Interviewer: The target is a DUF4783 domain-containing protein from Bacteroidota.

Target sequence: MKRFFLIAGLSLFLMSFTYFQDSGAIIEALKSTDVSKISSYFDDYVDLKIMEKDEVKNMGRNQAGVLLRSFFSENGVKAFEKISDRQLGNTMYVTGKLTGNNKNYNITLLLRAKDGKYQILTIRIS

Starting nanobody: EVQLVESGGGVVQPGGSLRLSCAASGFILSSDLLYWYRQAAGIERELIAWILKDGDTEYVDSVKGRFTISRDNSENTMYLQMNSLRAEDTGLYYCAKLNWDTVDLDDFDIWGQGTLVTVSS

In silico complex, binder last:
């Protein structure tokens, strides 16, 4: 009789714990403005759009990290504030604001949960 | 101007099939996360199916095995094939995409007016 409740309780606990840790870690990486830490959450290939430049689809994670670092450095990005997030099935859409030296930027990320971990699939800065 | 226009809704008996279309203009459909919602009377919108940029498809349990999302990039159109329809599938169906130009929670989605699906005997 009690085997069902034990299994159900453990499964719910494990899923909740994993979910909160993964999404929180990416938010903390963004708050640190440490591009090496942020890019460690990239998928192998990332879609990247920065400002008025055309979106580059399926950019390798290393090159995406280089371009993101160049943007952060050139614009003095020193802070990130999450504004909203929404889970859409196994994806999560995160919006926020980057604070630069002279201007603030909108940043939007699409994350995908796979094997219990979130990875960054898409970044758009505008 | 980015627009999504749903069509293909109608009245169908239980066990029947419908194919919904979502015609896109103002953007290239293959470059985005695309999804279908439905909304029954008195219920919040329910996400039911989505297709990722790499072509991976996902479904909520209530429609898995009965519904198939697809896209035709040459027609810039997304589809939802609905088979084995049930009374609980009745509702207004919206296709949607993320609004990448906003941080406002109320403005996260771009969608149209929807297409009505009625499953009744």
């Amino acid at each position: 009789m009690k085997r069902f409740f034990l299994i159900a309780g453990l499964s719910l606990f494990l899923m909740s714990f994993t979910y909160f840790q993964d999404s929180g870690a990416i938010i903390e990486a963004l708050k640190s403005t440490d591009v090496s830490k942020i890019s460690s959450y990239f998928d192998d290939y990332v879609d990247l759009k920065i400002m008025e430049k055309d979106e580059v689809k399926n950019m390798g994670r290393n090159q995406a990290g280089v371009l993101l670092r160049s943007f952060f450095s050139e614009n003095g990005v020193k802070a990130f504030e999450k504004i909203s997030d929404r889970q859409l099935g196994n994806t999560m859409y995160v919006t926020g604001k980057l604070t630069g030296n002279n201007k603030n930027y909108n940043i939007t990320l699409l994350l995908r949960a796979k094997d219990g971990k979130y990875q960054i699939l898409t970044i758009r800065i505008s | 101007e980015v627009q999504l226009v749903e069509s293909g809704g109608g009245v169908v008996q239980p066990g029947g099939s419908l194919r919904l279309s979502c015609a896109a203009s103002g953007f290239i459909l293959s470059s985005d996360l695309l999804y279908w919602y439905r909304q029954a009377a008195g219920i919040e919108r329910e996400l039911i199916a989505w297709i990722l940029k790499d072509g991976d498809t996902e479904y909520v349990d209530s429609v898995k095995g009965r519904f198939t999302i697809s896209r035709d990039n040459s027609e810039n159109t997304m589809y939802l094939q609905m088979n084995s329809l049930r009374a609980e599938d009745t509702g207004l169906y919206y296709c949607a995409k993320l609004n990448w130009d906003t941080v406002d929670l109320d403005d996260f989605d771009i969608w149209g007016q929807g297409t009505l699906v009625t499953v009744s005997s």

Every structure and binding outcome here comes from prediction, and none from measurement.

Is there any binding benefit from Lys53Tyr, in the binder's CDR2 loop? The lysine lies against target Asp47 and forms a salt bridge with it.

Designer: None. It's a predicted liability, so the starting design stays the baseline. The variant has no reliable bound position, possibly because tyrosine lacks the positive charge that pairs with the aspartate.

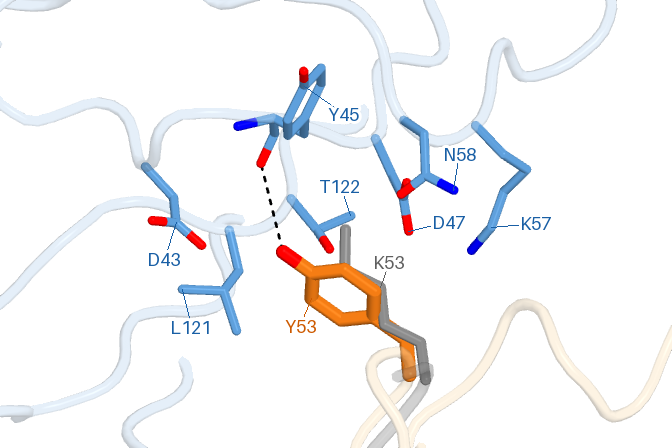
Lys53Tyr, with the old side chain gray, the new one orange, and target residues including Asp47 and Asn58 blue. The close-ups each come from a single predicted structure, whose polar contacts are dashed; the description keeps to bonds found in a majority of the models.

Interviewer: How do Trp50Leu and Asn99Glu alter recognition? In CDR2, Trp50 touches target Gly89 and hydrogen-bonds to target Asn90. In CDR3, Asn99 makes a backbone hydrogen bond to target Tyr93.

Designer: Predicted recognition is essentially unchanged, and neither swap is kept. The glutamate finds no steady partner, while the leucine rests on target Leu88, which may offset the lost bonds.

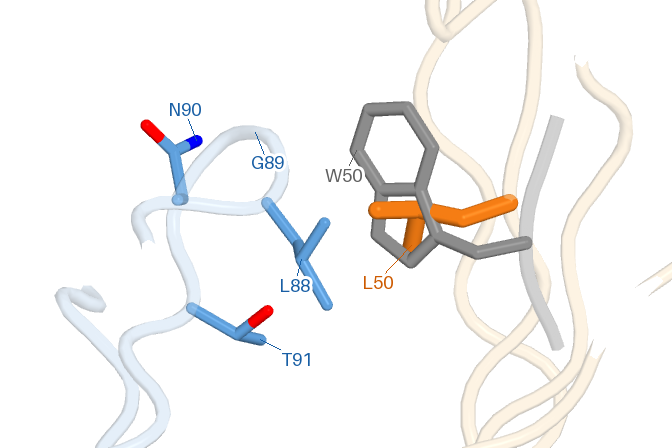
Trp50Leu beside target Leu88, Gly89 and Asn90.

Interviewer: How would binding shift with Ser31Trp and Asp54Thr? Ser31, in CDR1, touches target Lys57 and makes a backbone hydrogen bond to it. Asp54, in CDR2, forms a salt bridge with target Arg112.

Designer: It is predicted to weaken, so the baseline stands. No dependable complex emerges. Either the added bulk or the lost charge could be responsible.

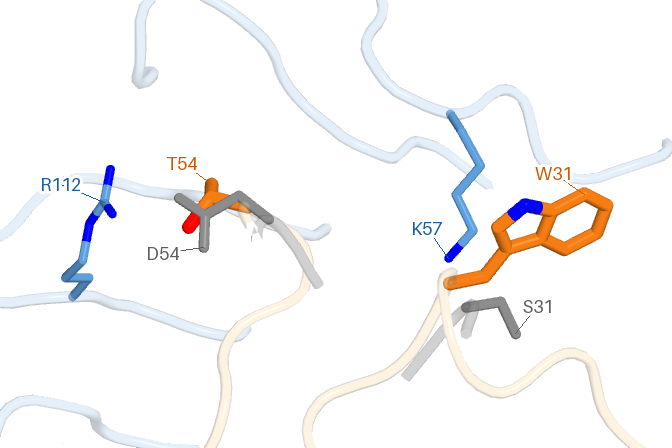
Ser31Trp and Asp54Thr with target Lys57 and Arg112.

Interviewer: Do Leu52Gln and Leu98Val make the binder stickier? Leu52, in CDR2, only grazes target Thr91, Arg112 and Leu121. Leu98, in CDR3, sits against target Leu88 and Tyr93.

Designer: No, about equally sticky in the model, and both are set aside. The glutamine hydrogen-bonds to target Asn90 and touches target Arg112. The valine keeps only target Tyr93, and binder Asn99 loses its backbone bond there. Gains and losses may cancel.

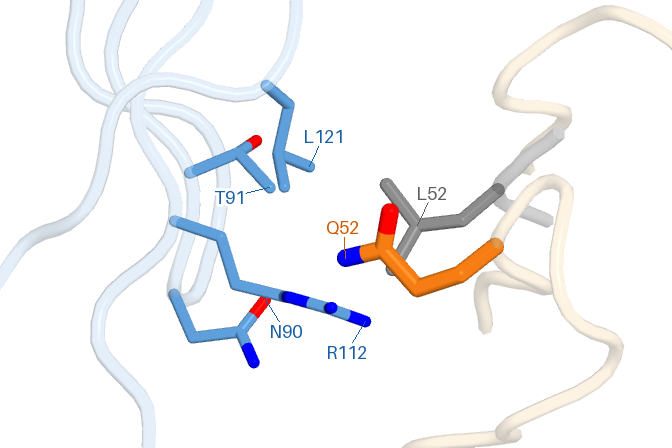
Leu52Gln among target Asn90, Thr91, Arg112 and Leu121.

Interviewer: Suppose Tyr35Leu were present in CDR1, where the tyrosine leans on target Leu88. Would this be a poorer binder?

Designer: No, it's predicted to be about as good, and the baseline stays. The leucine just brushes target Arg86 and Leu88. Binder Trp50 trades its bond to target Asn90 for contact with target Leu88, perhaps compensating.

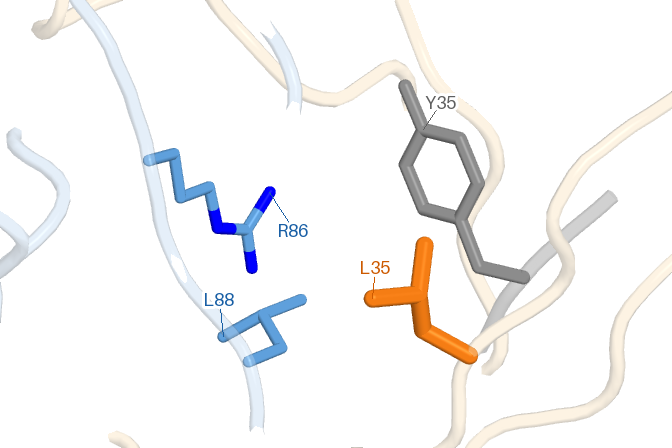
Tyr35Leu near target Arg86 and Leu88.

Interviewer: Any benefit from Leu98Ile with Phe108Pro, both in CDR3? Leu98 touches target Leu88 and Tyr93, while Phe108 covers target Ser84, Arg86, Tyr93 and Thr95.

Designer: None. The pair is a computed liability and is dropped. The binder's placement becomes uncertain. Proline probably cannot cover those strands as an aromatic ring does, and may bend the loop, but neither swap is isolated.

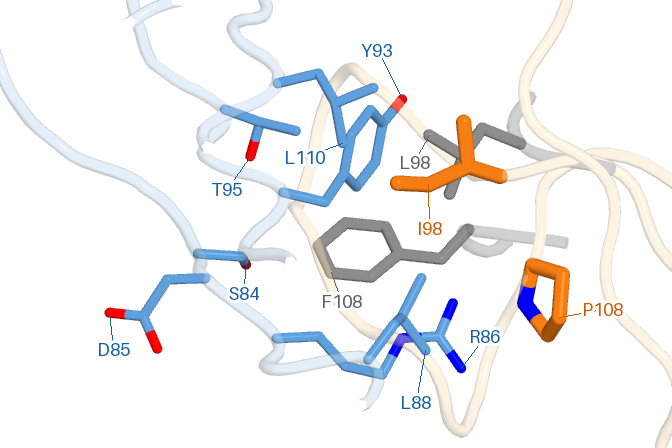
Phe108Pro and Leu98Ile laid onto the earlier pose, with target Ser84, Arg86, Leu88 and Tyr93.

Interviewer: How do Leu33Met and Tyr35Met in CDR1 alter recognition? Leu33 contacts target Leu110, and Tyr35 contacts target Leu88.

Designer: Modelled recognition worsens, so neither carries forward. There is no trustworthy pose to inspect, though two flexible methionines may be costlier to hold in place.

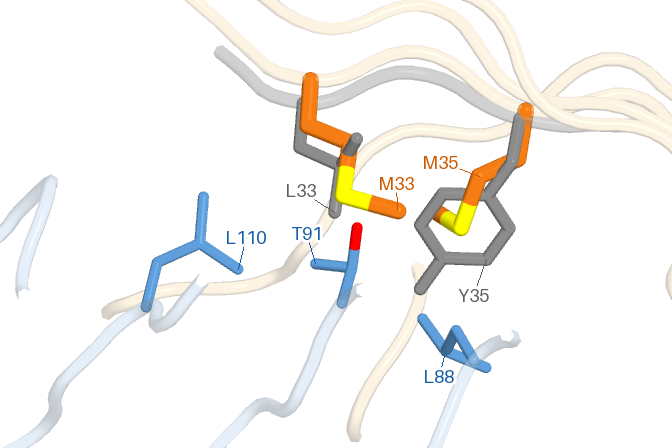
Leu33Met and Tyr35Met with target Leu88, Thr91 and Leu110.

Interviewer: How would binding shift with Leu105Phe? This CDR3 leucine rests on target Ser84.

Designer: It isn't expected to shift much, and leucine stays. The ring lies against target Arg86 instead, apparently exchanging one contact for another of similar value.

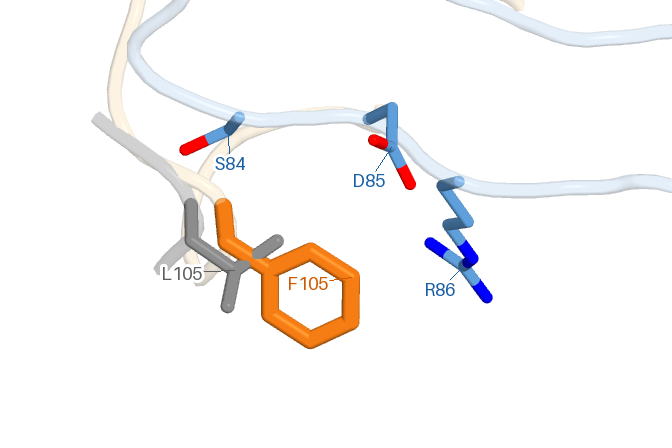
Leu105Phe beside target Ser84, Asp85 and Arg86.

Interviewer: Does Leu52Phe make the binder stickier? That is the CDR2 leucine that scarcely reaches target Thr91, Arg112 and Leu121.

Designer: Yes, far stickier by prediction, and this design becomes the baseline. The ring settles against all three and target Asn90, probably filling space that leucine leaves open. Elsewhere, binder Tyr35 and Lys53 gain hydrogen bonds to target Thr91 and Asn58 respectively, although binder Tyr37 loses its bond to target Arg86.

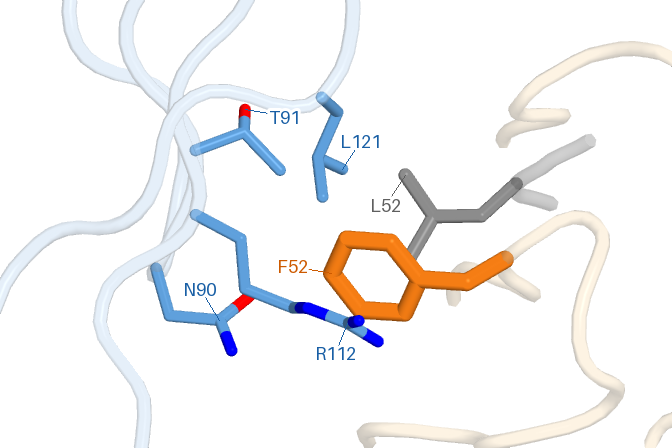
Leu52Phe among target Asn90, Thr91, Arg112 and Leu121.

Interviewer: Suppose Phe52Asp replaced that ring, which sits against target Asn90, Thr91, Arg112 and Leu121. A poorer binder?

Designer: Yes, a far poorer one in the prediction, so phenylalanine stays. The aspartate forms a salt bridge with target Arg112, but the pose shifts, and binder Ser31 loses its bond to target Lys57. A charge pair seems a poor substitute for the ring's broad contact.

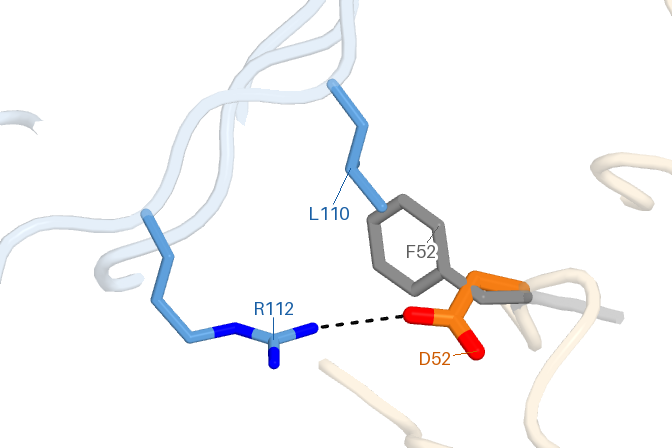
Phe52Asp with target Leu110 and Arg112, the old binder laid onto the new pose.

Interviewer: Which direction does affinity move with Asp54Trp? This CDR2 aspartate pairs with target Arg112.

Designer: Predicted affinity moves sharply downward, and the baseline holds. The tryptophan reaches target Leu121, but the salt bridge disappears, as does one between binder Asp56 and target Lys114. This positive patch appears to need negative charge more than hydrophobic bulk.

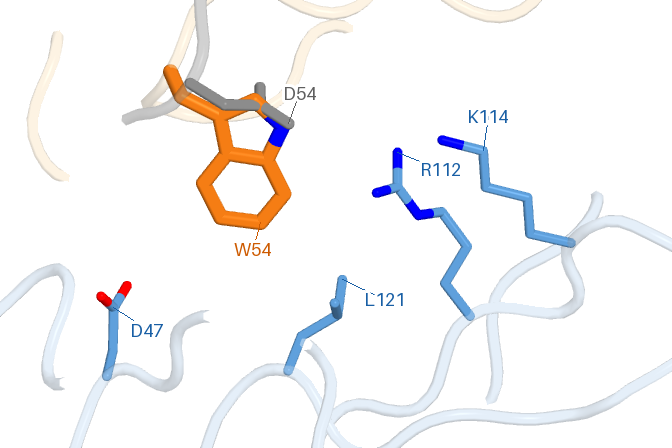
Asp54Trp near target Arg112, Lys114 and Leu121.

Interviewer: Any benefit from Trp50Arg with Leu105Ile? Trp50 lies on the target's Gly89 and Asn90 loop, hydrogen-bonding to the latter. Leu105 now touches target Ser84 and Thr95.

Designer: None. It's a large predicted liability, and both are dropped. No convincing bound arrangement appears. Since leucine is tolerated at binder position 50 in an earlier pair, arginine's charge may matter more than the missing ring, but the isoleucine could contribute too.

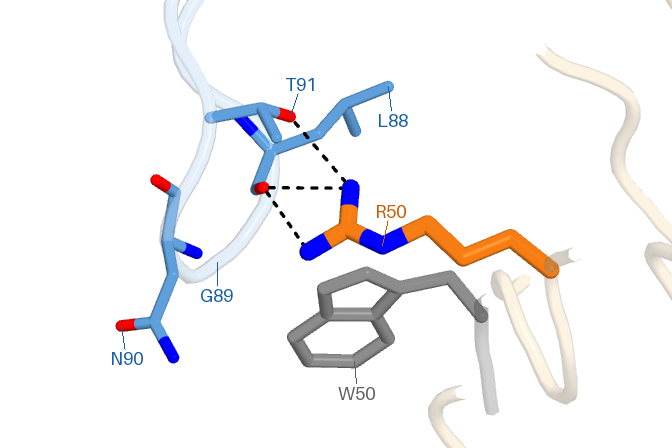
Trp50Arg beside target Leu88, Gly89 and Asn90.

Interviewer: How does Leu105His alone alter recognition, given that leucine's contacts with target Ser84 and Thr95?

Designer: Computed recognition is about the same, so leucine remains. Histidine only skims target Ser84. With phenylalanine also tolerated, this side chain's exact fit seems to matter little.

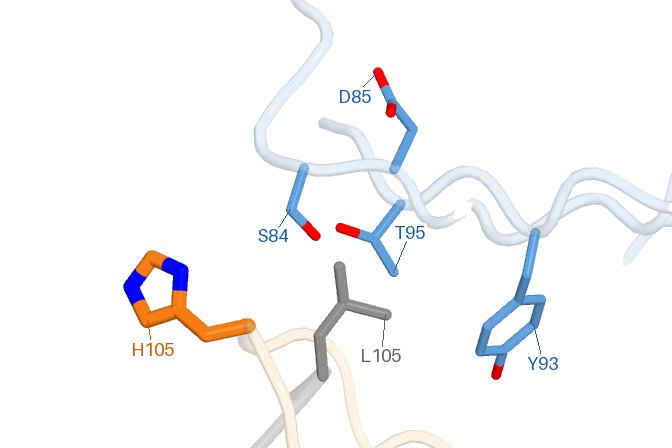
Leu105His near target Ser84 and Thr95.

Interviewer: How would binding shift with Asp109Gln? This CDR3 aspartate forms a salt bridge with target Arg86.

Designer: It is predicted to strengthen, and the swap joins the baseline. The glutamine itself hardly meets target Leu88. However, binder Thr102 gains a backbone hydrogen bond to target Tyr93, binder Phe108 reaches target Leu88, and binder Asp56 presses against target Arg112. The loop may settle better without the bridge.

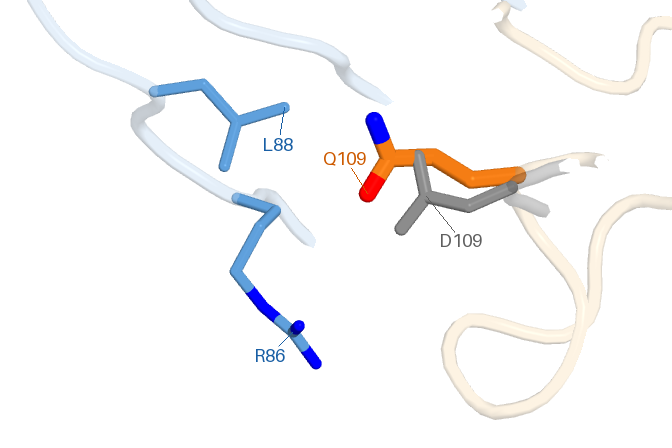
Asp109Gln with target Arg86 and Leu88.

Interviewer: Does Trp100Leu make it stickier? This CDR3 tryptophan spans target Tyr93, Thr108, Leu110, Thr122 and Arg124.

Designer: No, about equally sticky as modelled, so tryptophan stays. Leucine retains target Tyr93, Thr122 and Arg124 and makes a backbone hydrogen bond to target Thr108. A new salt bridge from binder Asp101 to target Arg124 may help make up for the smaller side chain.

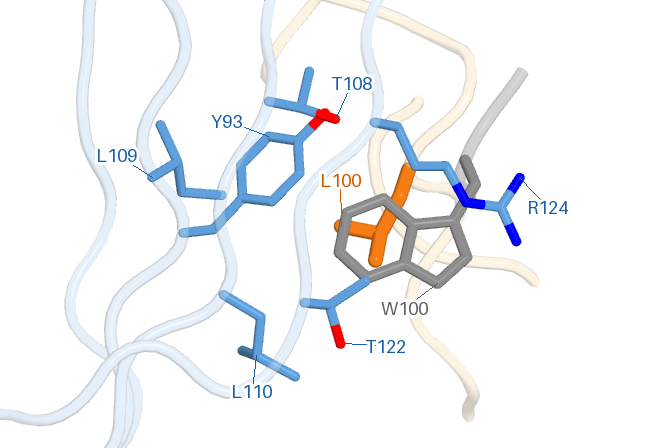
Trp100Leu with target Tyr93, Thr108, Thr122 and Arg124.

Interviewer: Suppose Leu33Ile and Leu98Pro were present. Leu33 currently touches target Thr91 and Leu110, and Leu98 touches target Tyr93 and Leu110. Would the binder be poorer?

Designer: No, it's predicted to be better, and both enter the baseline. The isoleucine makes only glancing contacts, and the proline keeps target Tyr93. Binder Tyr35 now touches and hydrogen-bonds to that tyrosine, while binder Leu105 gains a backbone bond to target Arg86. Other contacts go, including binder Asp32's salt bridge to target Lys57. Proline might stiffen CDR3 usefully, but the credit belongs to the pair.

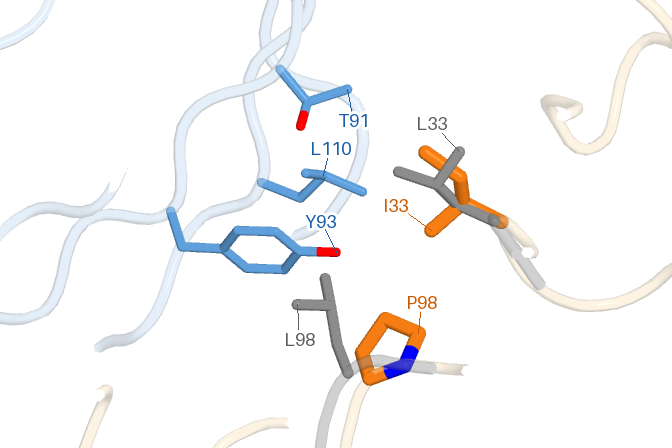
Leu33Ile and Leu98Pro with target Thr91, Tyr93 and Leu110.

Interviewer: Which way does affinity move with Ser31Met? This CDR1 serine touches target Lys57 and makes a backbone hydrogen bond to it.

Designer: Predicted affinity stays roughly put, as does the baseline. Methionine keeps both interactions, plausibly because a backbone bond needs no particular side chain.

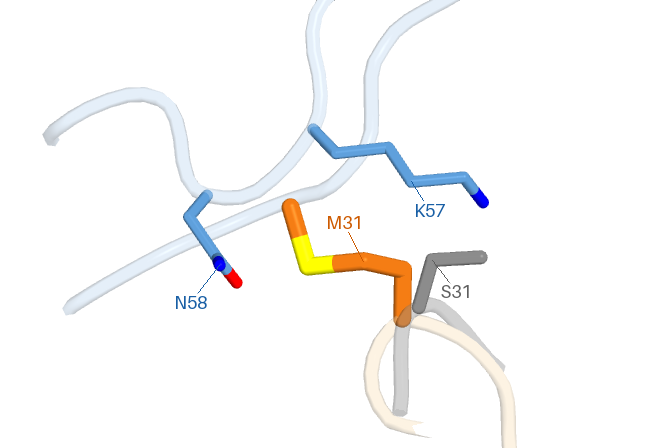
Ser31Met beside target Lys57 and Asn58.

Interviewer: And which way with Phe52His plus Pro98Leu? Phe52 lies against target Asn90, Thr91, Arg112 and Leu121, and Pro98 against target Tyr93.

Designer: Downward, by prediction, so neither is kept. Histidine hydrogen-bonds to target Asn90 and Arg112 but gives up target Thr91 and Leu121. Leucine regains target Leu110, while binder Tyr35 loses its hold on target Tyr93. Reduced packing around either site could explain the decline.

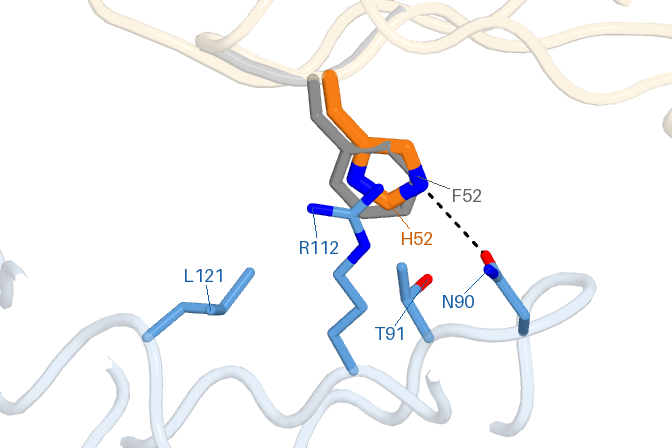
Phe52His among target Asn90, Thr91, Arg112 and Leu121.

Interviewer: Which design ranks highest overall?

Designer: The one carrying Leu33Ile, Leu52Phe, Leu98Pro and Asp109Gln. Its predicted binding is far better than the start's, and its interface is modelled with confidence.

Final sequence: EVQLVESGGGVVQPGGSLRLSCAASGFILSSDILYWYRQAAGIERELIAWIFKDGDTEYVDSVKGRFTISRDNSENTMYLQMNSLRAEDTGLYYCAKPNWDTVDLDDFQIWGQGTLVTVSS

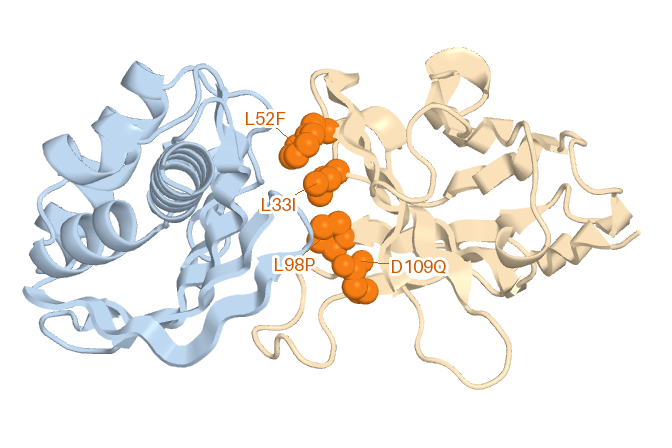
The whole final complex, with the target pale blue, the binder pale orange, and side chains that differ from the start as orange spheres.

Interviewer: What does this target want from a binder?

Designer: In CDR2, the predictions favor a hydrophobic aromatic ring at position 52, against target Asn90, Thr91, Arg112 and Leu121. Around it they favor complementary charges: binder Lys53 for target Asp47, and binder Asp54 and Asp56 for the target's Arg112 and Lys114 patch.

Across the target's strands, they favor binder Tyr35, Pro98, Trp100 and Phe108 gathered around target Tyr93, with Ile33 accompanying the proline and neutral glutamine at 109. There is some freedom: binder positions 35, 50 and 100 accept leucine in the designs that try it, 31 accepts methionine, and 105 accepts phenylalanine or histidine.

They disfavor aspartate at 52 and aromatic replacements for the charges at 53 and 54. Arginine at 50 and proline at 108 are also suspect, though each appears only alongside another swap.